User: How can an antibody grip a small protein so rich in aspartate and glutamate, when burying a charge costs it its water? The target is a glutaredoxin family protein from Actinomycetota.

Target: MDVVDDVVDTREPEIVMYGADWCGDCLRAKSFLNERDIAFAYVDLVAHPEFMAAVMDRNQGARRIPVIVFPDGSHLTEPSNIDLAAKLDEMADAPGSP

Starting Fv: VH: EVQLQQSGADLVKPGASVKLSCTASGFIFTDYAMHWVKQRPEQGLEWIGRINPSNGNTKYDPKFQGKATITTDTSSNTAYLQLSSLTSEDTAVYYCASHPLLSNRGFPYWGQGTSVTVSS VL: DIQMTQSPASLSASVGETVTITCRASGNIGRSLAWYQQKQGKSPQLLVYSASKLADGVPSRFSGSGSGTQYSLKINSLQPEDFGSYYCQHTLTLPYTFGGGTKLEIK

Folding the sequences together gives this model.
Amino acid sequence: MDVVDDVVDTREPEIVMYGADWCGDCLRAKSFLNERDIAFAYVDLVAHPEFMAAVMDRNQGARRIPVIVFPDGSHLTEPSNIDLAAKLDEMADAPGSP
Amino acid sequence: EVQLQQSGADLVKPGASVKLSCTASGFIFTDYAMHWVKQRPEQGLEWIGRINPSNGNTKYDPKFQGKATITTDTSSNTAYLQLSSLTSEDTAVYYCASHPLLSNRGFPYWGQGTSVTVSS
Amino acid sequence: DIQMTQSPASLSASVGETVTITCRASGNIGRSLAWYQQKQGKSPQLLVYSASKLADGVPSRFSGSGSGTQYSLKINSLQPEDFGSYYCQHTLTLPYTFGGGTKLEIK
């Protein structure tokens, strides 16, 4: 067995949203993605509070939601629909985009 | 080369239905959204709706609810627009248009248009 | 729903002139705006996306600008092939509505 680790292509997971159902901005962001039929994994922070640390790490300790992580490894915190649309445009320019 | 090839012109009677087709080539059909756009004679462009071919999800402008039905056949890379209960207001050129699902770049790809004439 | 108001509805200009077409959105669309050219009897063709980015193959005499609710398409040094109709469209949220169009006639 070959024990040498390849440099694994760090294919980013699909879009991941950390949020909560009580959060109006989270519901709006979900609606934006669903309207465009963009697949994403939803991490419910009420059900999975252990992921709140990951949210806070991205927000310099703040508990700001939603946090949306994109396939290129970048994230947006509390994005508006305008921010989300701009991110999609930015991603279309990146290597490996469809 | 990306192409959207639409079906030929239709002359139809009031009250009938028509089903228009748009066959895609040069891209992975299920990675792209497919839209339909109406243009009446000497009029502007009206967005009808769109479909995601990978799951069949559709969205429509409220003005076209009940008038238009958008479907796809992924085995033939074809999207369809069915127009029901035709009236003279439905006389128009109908375009299909497409873009990658993960984009915000408008519609870079258009079919050639299909003329539908509803005779009185 | 966001409505797009486009002006002027028609415009006549001479070859070599510079023209500007404007589009106003009923709500803030950021820069989620596209411009299309449609020549007589042809399909629309994408000119500008994201308010200011030129689509592939579009001559540099075309330029888009604007943000928020106000947008413009400028055509420098008009050429005979530029006559036709021009449409704006927002792409922020469904429905992706079009402006009413501008018919550009070359004098």

Reply: A buried charge needs a salt bridge or hydrogen bonds in compensation, and nonpolar groups need a close fit. All structures and outcomes here are computed, with no measured affinity behind them. Numbering is sequential along each chain; binder residues carry VH or VL, and the others are the target's.

User: The first trial pairs VH L102I in CDR-H3 with VL S32R in CDR-L1. The starting model is too uncertain to assign either old residue a contact. What happens?

Reply: Predicted affinity is far higher, and this becomes the working design. VH Ile102 rests on Ala92, while VL Arg32 lies against Ala85 and Ala86 and pairs with Asp89. That charge pair may help settle the complex, but the replacements arrive together.

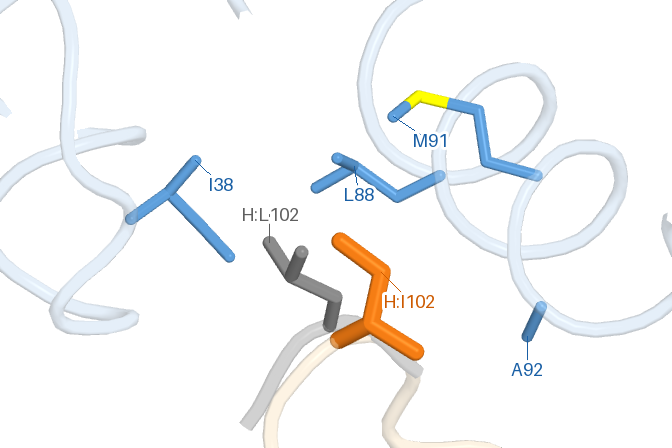
VH L102I near Ile38, Leu88, Met91 and Ala92, with the old side chain gray, the new orange and target residues blue. These views use one predicted model apiece and draw its polar contacts as dashes; only those that persist from model to model count as bonds in the text.

User: What about VH L101K and S103R, both in CDR-H3? VH Leu101 grazes Arg36 and Ile38; VH Ser103 hydrogen-bonds to Asp89.

Reply: Computed binding goes up, and both carry forward. VH Lys101 forms a salt bridge with Asp37, and VH Arg103 hydrogen-bonds to the backbone of Ala92 and Pro98. Added positive charge plausibly suits this acidic surface.

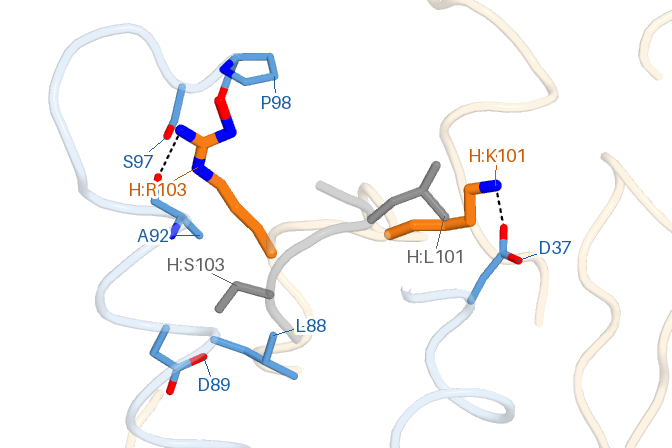
VH L101K and S103R with Asp37, Asp89, Ala92 and Pro98.

User: VH Ser54 in CDR-H2 now hydrogen-bonds to Asp37, and VL Gly30 brushes Ile82. How do VH S54D and VL G30H fare?

Reply: The pair ranks far lower, with no dependable placement on the target. Repulsion from Asp37 or crowding by the histidine could be responsible.

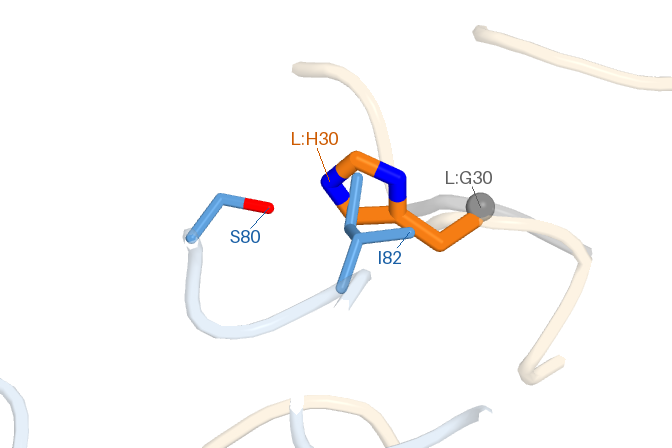
VL G30H near Ser80 and Ile82, overlaid on the earlier pose.

User: And VH R103Y, replacing the arginine that bonds to the backbone of Ala92 and Pro98?

Reply: The calculation disfavors it. Tyrosine still leans on Ala92 but makes neither bond, and its rigid ring may fit poorly here.

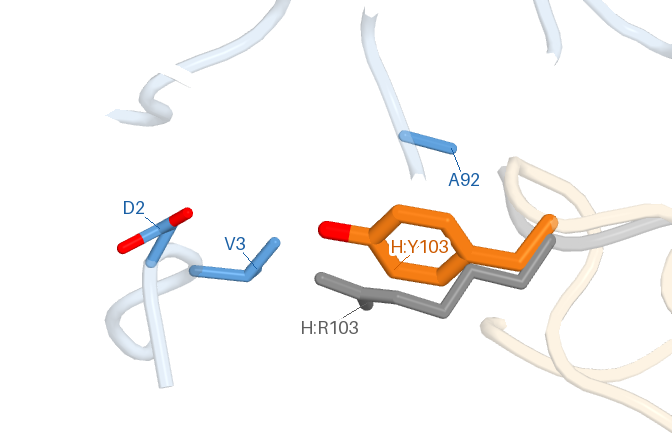
VH R103Y near Asp2, Val3 and Ala92, with the old binder overlaid on the new pose.

User: Take VL N28F with R32Y. VL Asn28 sits against Ile82; VL Arg32 contacts Ala85 and Ala86 and pairs with Asp89.

Reply: Predicted affinity is much lower. VL Phe28 hardly reaches Ile82, and VL Tyr32 trades the salt bridge for a hydrogen bond. VH Ser54 also lets go of Asp37. This trial cannot separate the two replacements.

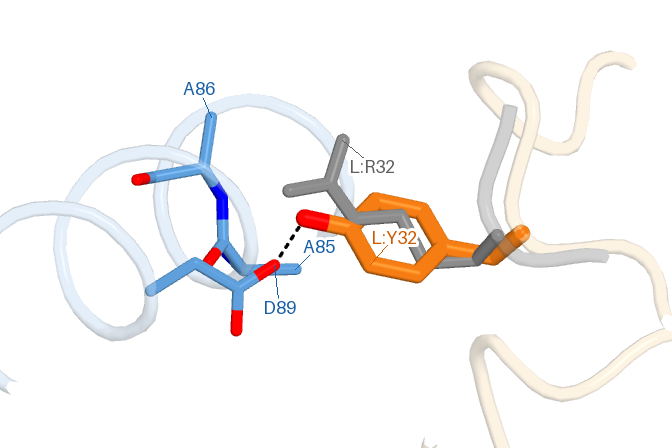
VL R32Y beside Ala85, Ala86 and Asp89.

User: What if VH R103S restores serine where arginine holds the Ala92 and Pro98 backbone?

Reply: The ranking barely moves, and the arginine stays. Serine only skims Asp89, but VH Asn52, Asn55 and Asn104 gain hydrogen bonds, perhaps compensating. This suggests VH Lys101 supplied most of the second trial's gain.

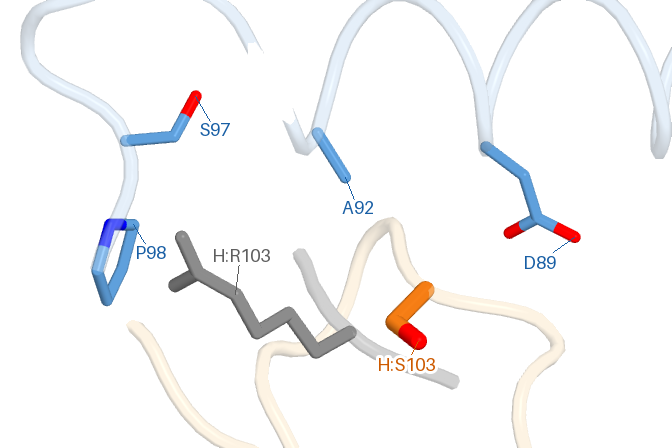
VH R103S with Asp89, Ala92, Ser97 and Pro98.

User: VL Leu94 in CDR-L3 lies against Glu35 and hydrogen-bonds to it through its backbone. What does VL L94K do?

Reply: Computed binding drops sharply, and the complex has no reliable arrangement. Despite the neighboring acid, this spot may need leucine's nonpolar shape more than a charge.

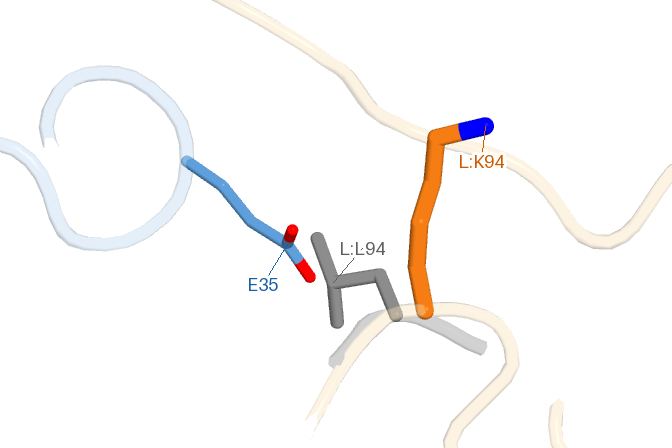
VL L94K beside Glu35.

User: How about VH N55S, where the CDR-H2 asparagine just grazes Asp37?

Reply: Predicted affinity is essentially unchanged, so asparagine remains. Serine makes no lasting contact, suggesting that little depends on this one.

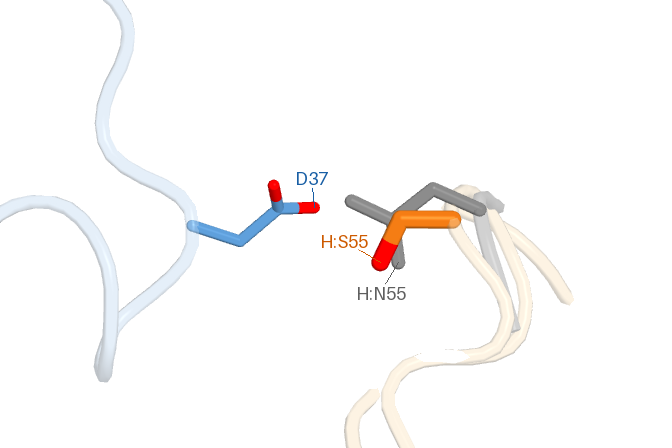
VH N55S near Asp37.

User: And VL L94R, at the leucine resting on Glu35?

Reply: It is strongly disfavored by the calculation, again without a trustworthy placement. Both long, positive side chains seem to disrupt the fit that leucine provides.

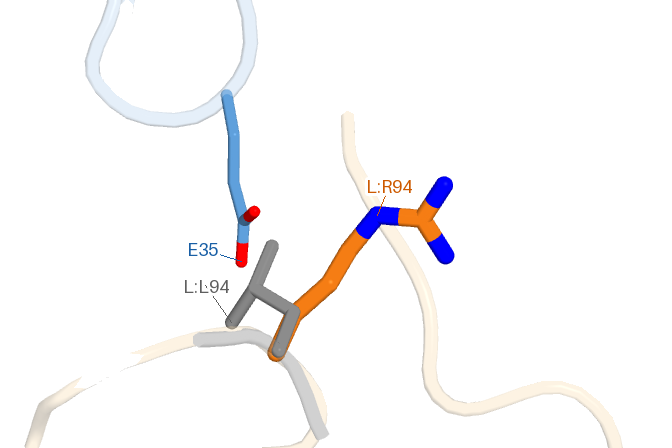
VL L94R beside Glu35.

User: What does VL N28F do alone, replacing the asparagine against Ile82?

Reply: It ranks far lower, and no settled complex emerges. The ring may be too bulky here, and it could account for the earlier loss alongside VL R32Y.

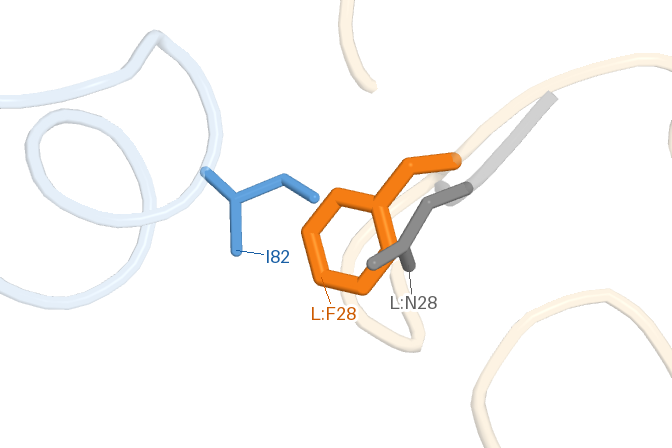
VL N28F near Ile82, overlaid on the earlier pose.

User: Consider VH N55H with VL T91W. VH Asn55 brushes Asp37, and the backbone of VL Thr91 hydrogen-bonds to Arg36.

Reply: The combination is computed to be unfavorable. Histidine settles against Asp37 and tryptophan keeps the backbone bond, but VL Leu92 loses touch with Asn81. The large indole may disturb CDR-L3, though neither replacement is isolated.

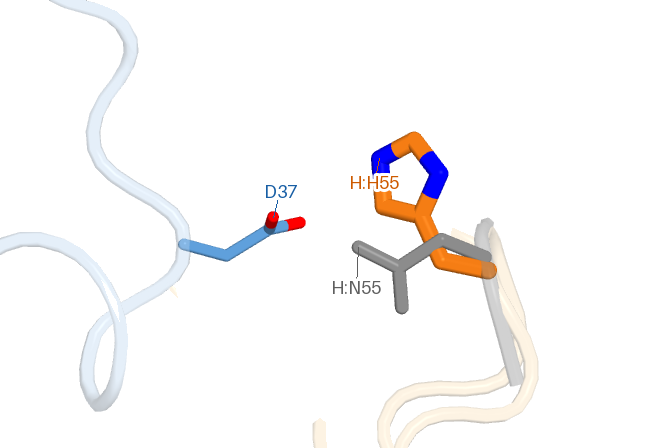
VH N55H beside Asp37.

User: VH Ile102 now rests on Pro98. What follows from VH I102L, a return to the starting residue?

Reply: Predicted affinity is higher, and leucine joins the working design. It only lightly touches Ile38, Ala92 and Pro98, so contacts do not explain the gain. Losing isoleucine's branch near the backbone might ease the loop.

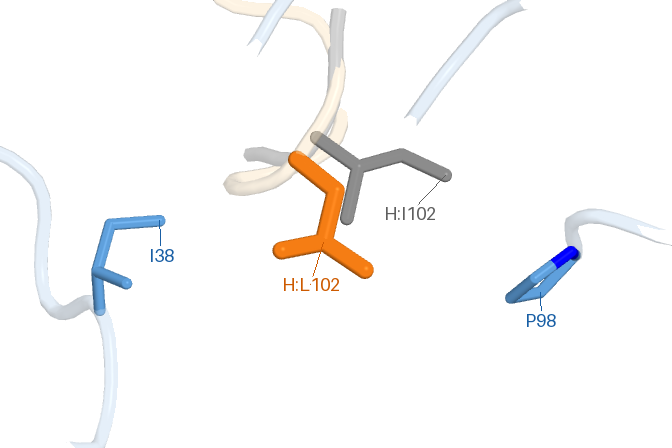
VH I102L near Ile38 and Pro98.

User: And the reversion VL R32S, at the arginine that lies on Ala85 and Ala86 and pairs with Asp89?

Reply: The calculation favors it, so it is kept. Serine scarcely meets Ala85, and VH Arg103 loses a salt bridge to Asp93. However, VL Ser50 now hydrogen-bonds to Asp89, and VH Asn52 to the Glu35 backbone. The smaller side chain may let its neighbors seat better.

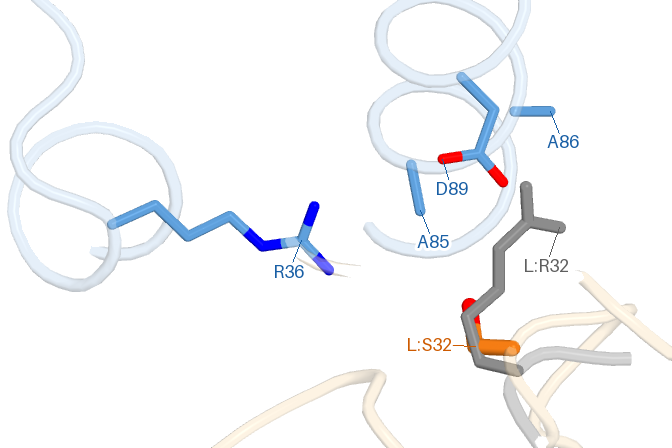
VL R32S with Arg36, Ala85, Ala86 and Asp89.

User: What about VH L102P, where leucine skims Ile38, Ala92 and Pro98?

Reply: Computed binding goes down steeply. Proline grazes Arg36 and Ile38, the binder shifts, and VH Lys101 and Ser54 both lose their bonds to Asp37. Proline's constrained backbone probably reshapes CDR-H3.

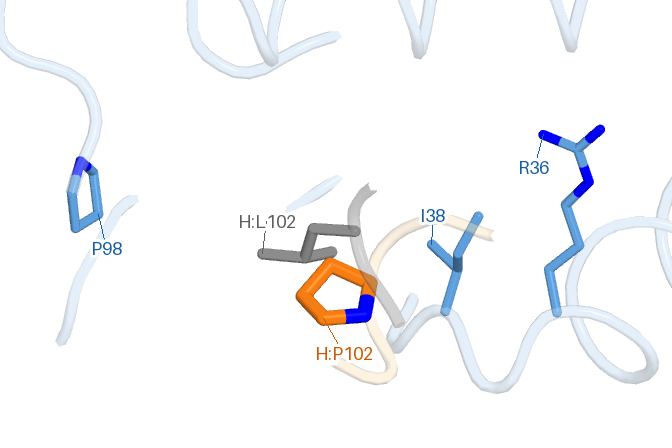
VH L102P near Arg36, Ile38 and Pro98.

User: VL Leu92 nestles against Asn81 and Ile82, its backbone bonded to Arg36. How does VL L92F compare?

Reply: It ranks lower. Phenylalanine keeps those contacts and adds Phe32 and Ala85, but VH Arg50 and Asn52 displace VH Lys101 and Ser54 as bonding partners of Asp37. The extra bulk may force a less suitable polar network.

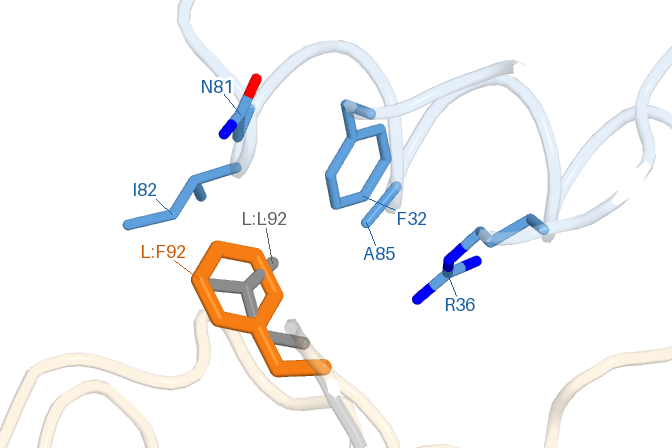
VL L92F among Phe32, Arg36, Asn81, Ile82 and Ala85.

User: And VH K101H, at the lysine paired with Asp37?

Reply: Computed binding holds about level, and lysine stays. Histidine lies against Asp37 and hydrogen-bonds to it, so a polar partner may suffice without a full charge.

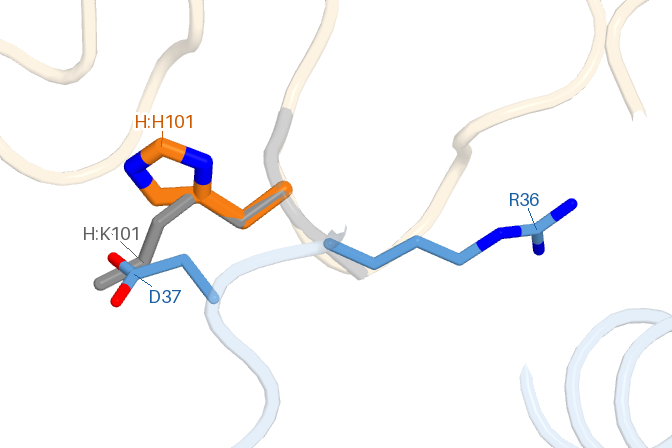
VH K101H beside Arg36 and Asp37.

User: What of VL L94T with Y96G? VL Leu94 contacts and bonds to Glu35, while VL Tyr96 brushes Arg36.

Reply: Predicted affinity is lower. Threonine hardly meets Glu35, glycine has no persistent contact, and VL Thr93 slips off Phe32. Either truncation could loosen CDR-L3.

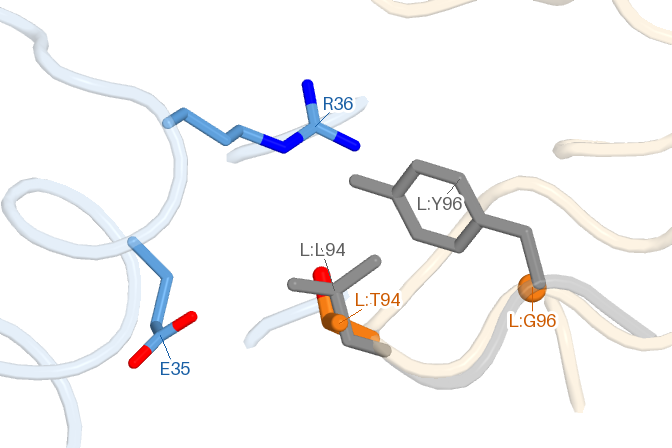
VL L94T and Y96G near Glu35 and Arg36.

User: Which design ranks highest overall?

Reply: The working design after VL R32S, which ranks far above the start. Both replacements from the first trial are undone, leaving only VH L101K and S103R.

Final Fv: VH: EVQLQQSGADLVKPGASVKLSCTASGFIFTDYAMHWVKQRPEQGLEWIGRINPSNGNTKYDPKFQGKATITTDTSSNTAYLQLSSLTSEDTAVYYCASHPKLRNRGFPYWGQGTSVTVSS VL: DIQMTQSPASLSASVGETVTITCRASGNIGRSLAWYQQKQGKSPQLLVYSASKLADGVPSRFSGSGSGTQYSLKINSLQPEDFGSYYCQHTLTLPYTFGGGTKLEIK

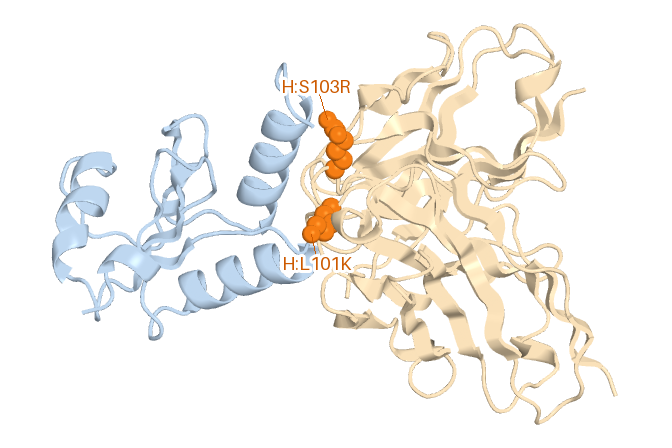
The whole final complex, with the target pale blue, the binder pale orange and side chains differing from the start as orange spheres.

User: So what does this target want from a binder?

Reply: The predictions favor polar partners around Asp37: lysine or histidine at VH 101, supported by VH Ser54, while VH Arg50 and Asn52 bond to the Glu35 backbone. CDR-L3 holds Glu35 and Arg36 through its own backbone, with leucine preferred at VL 92 and 94, and VL Asn28 rests on Ile82. Along the target's last helix, VL Ser50 meets Asp89, and VH Arg105 and VL Lys53 pair with Asp93.

Leucine is favored at VH 102 and, in the final setting, serine at VL 32. VH 103 accepts arginine or serine, and VH 55 asparagine or serine. The calculation argues against phenylalanine at VL 28 or 92, tyrosine at VH 103, proline at VH 102, and lysine or arginine at VL 94. Even on this acidic target, positive charge is predicted to help only where it fits.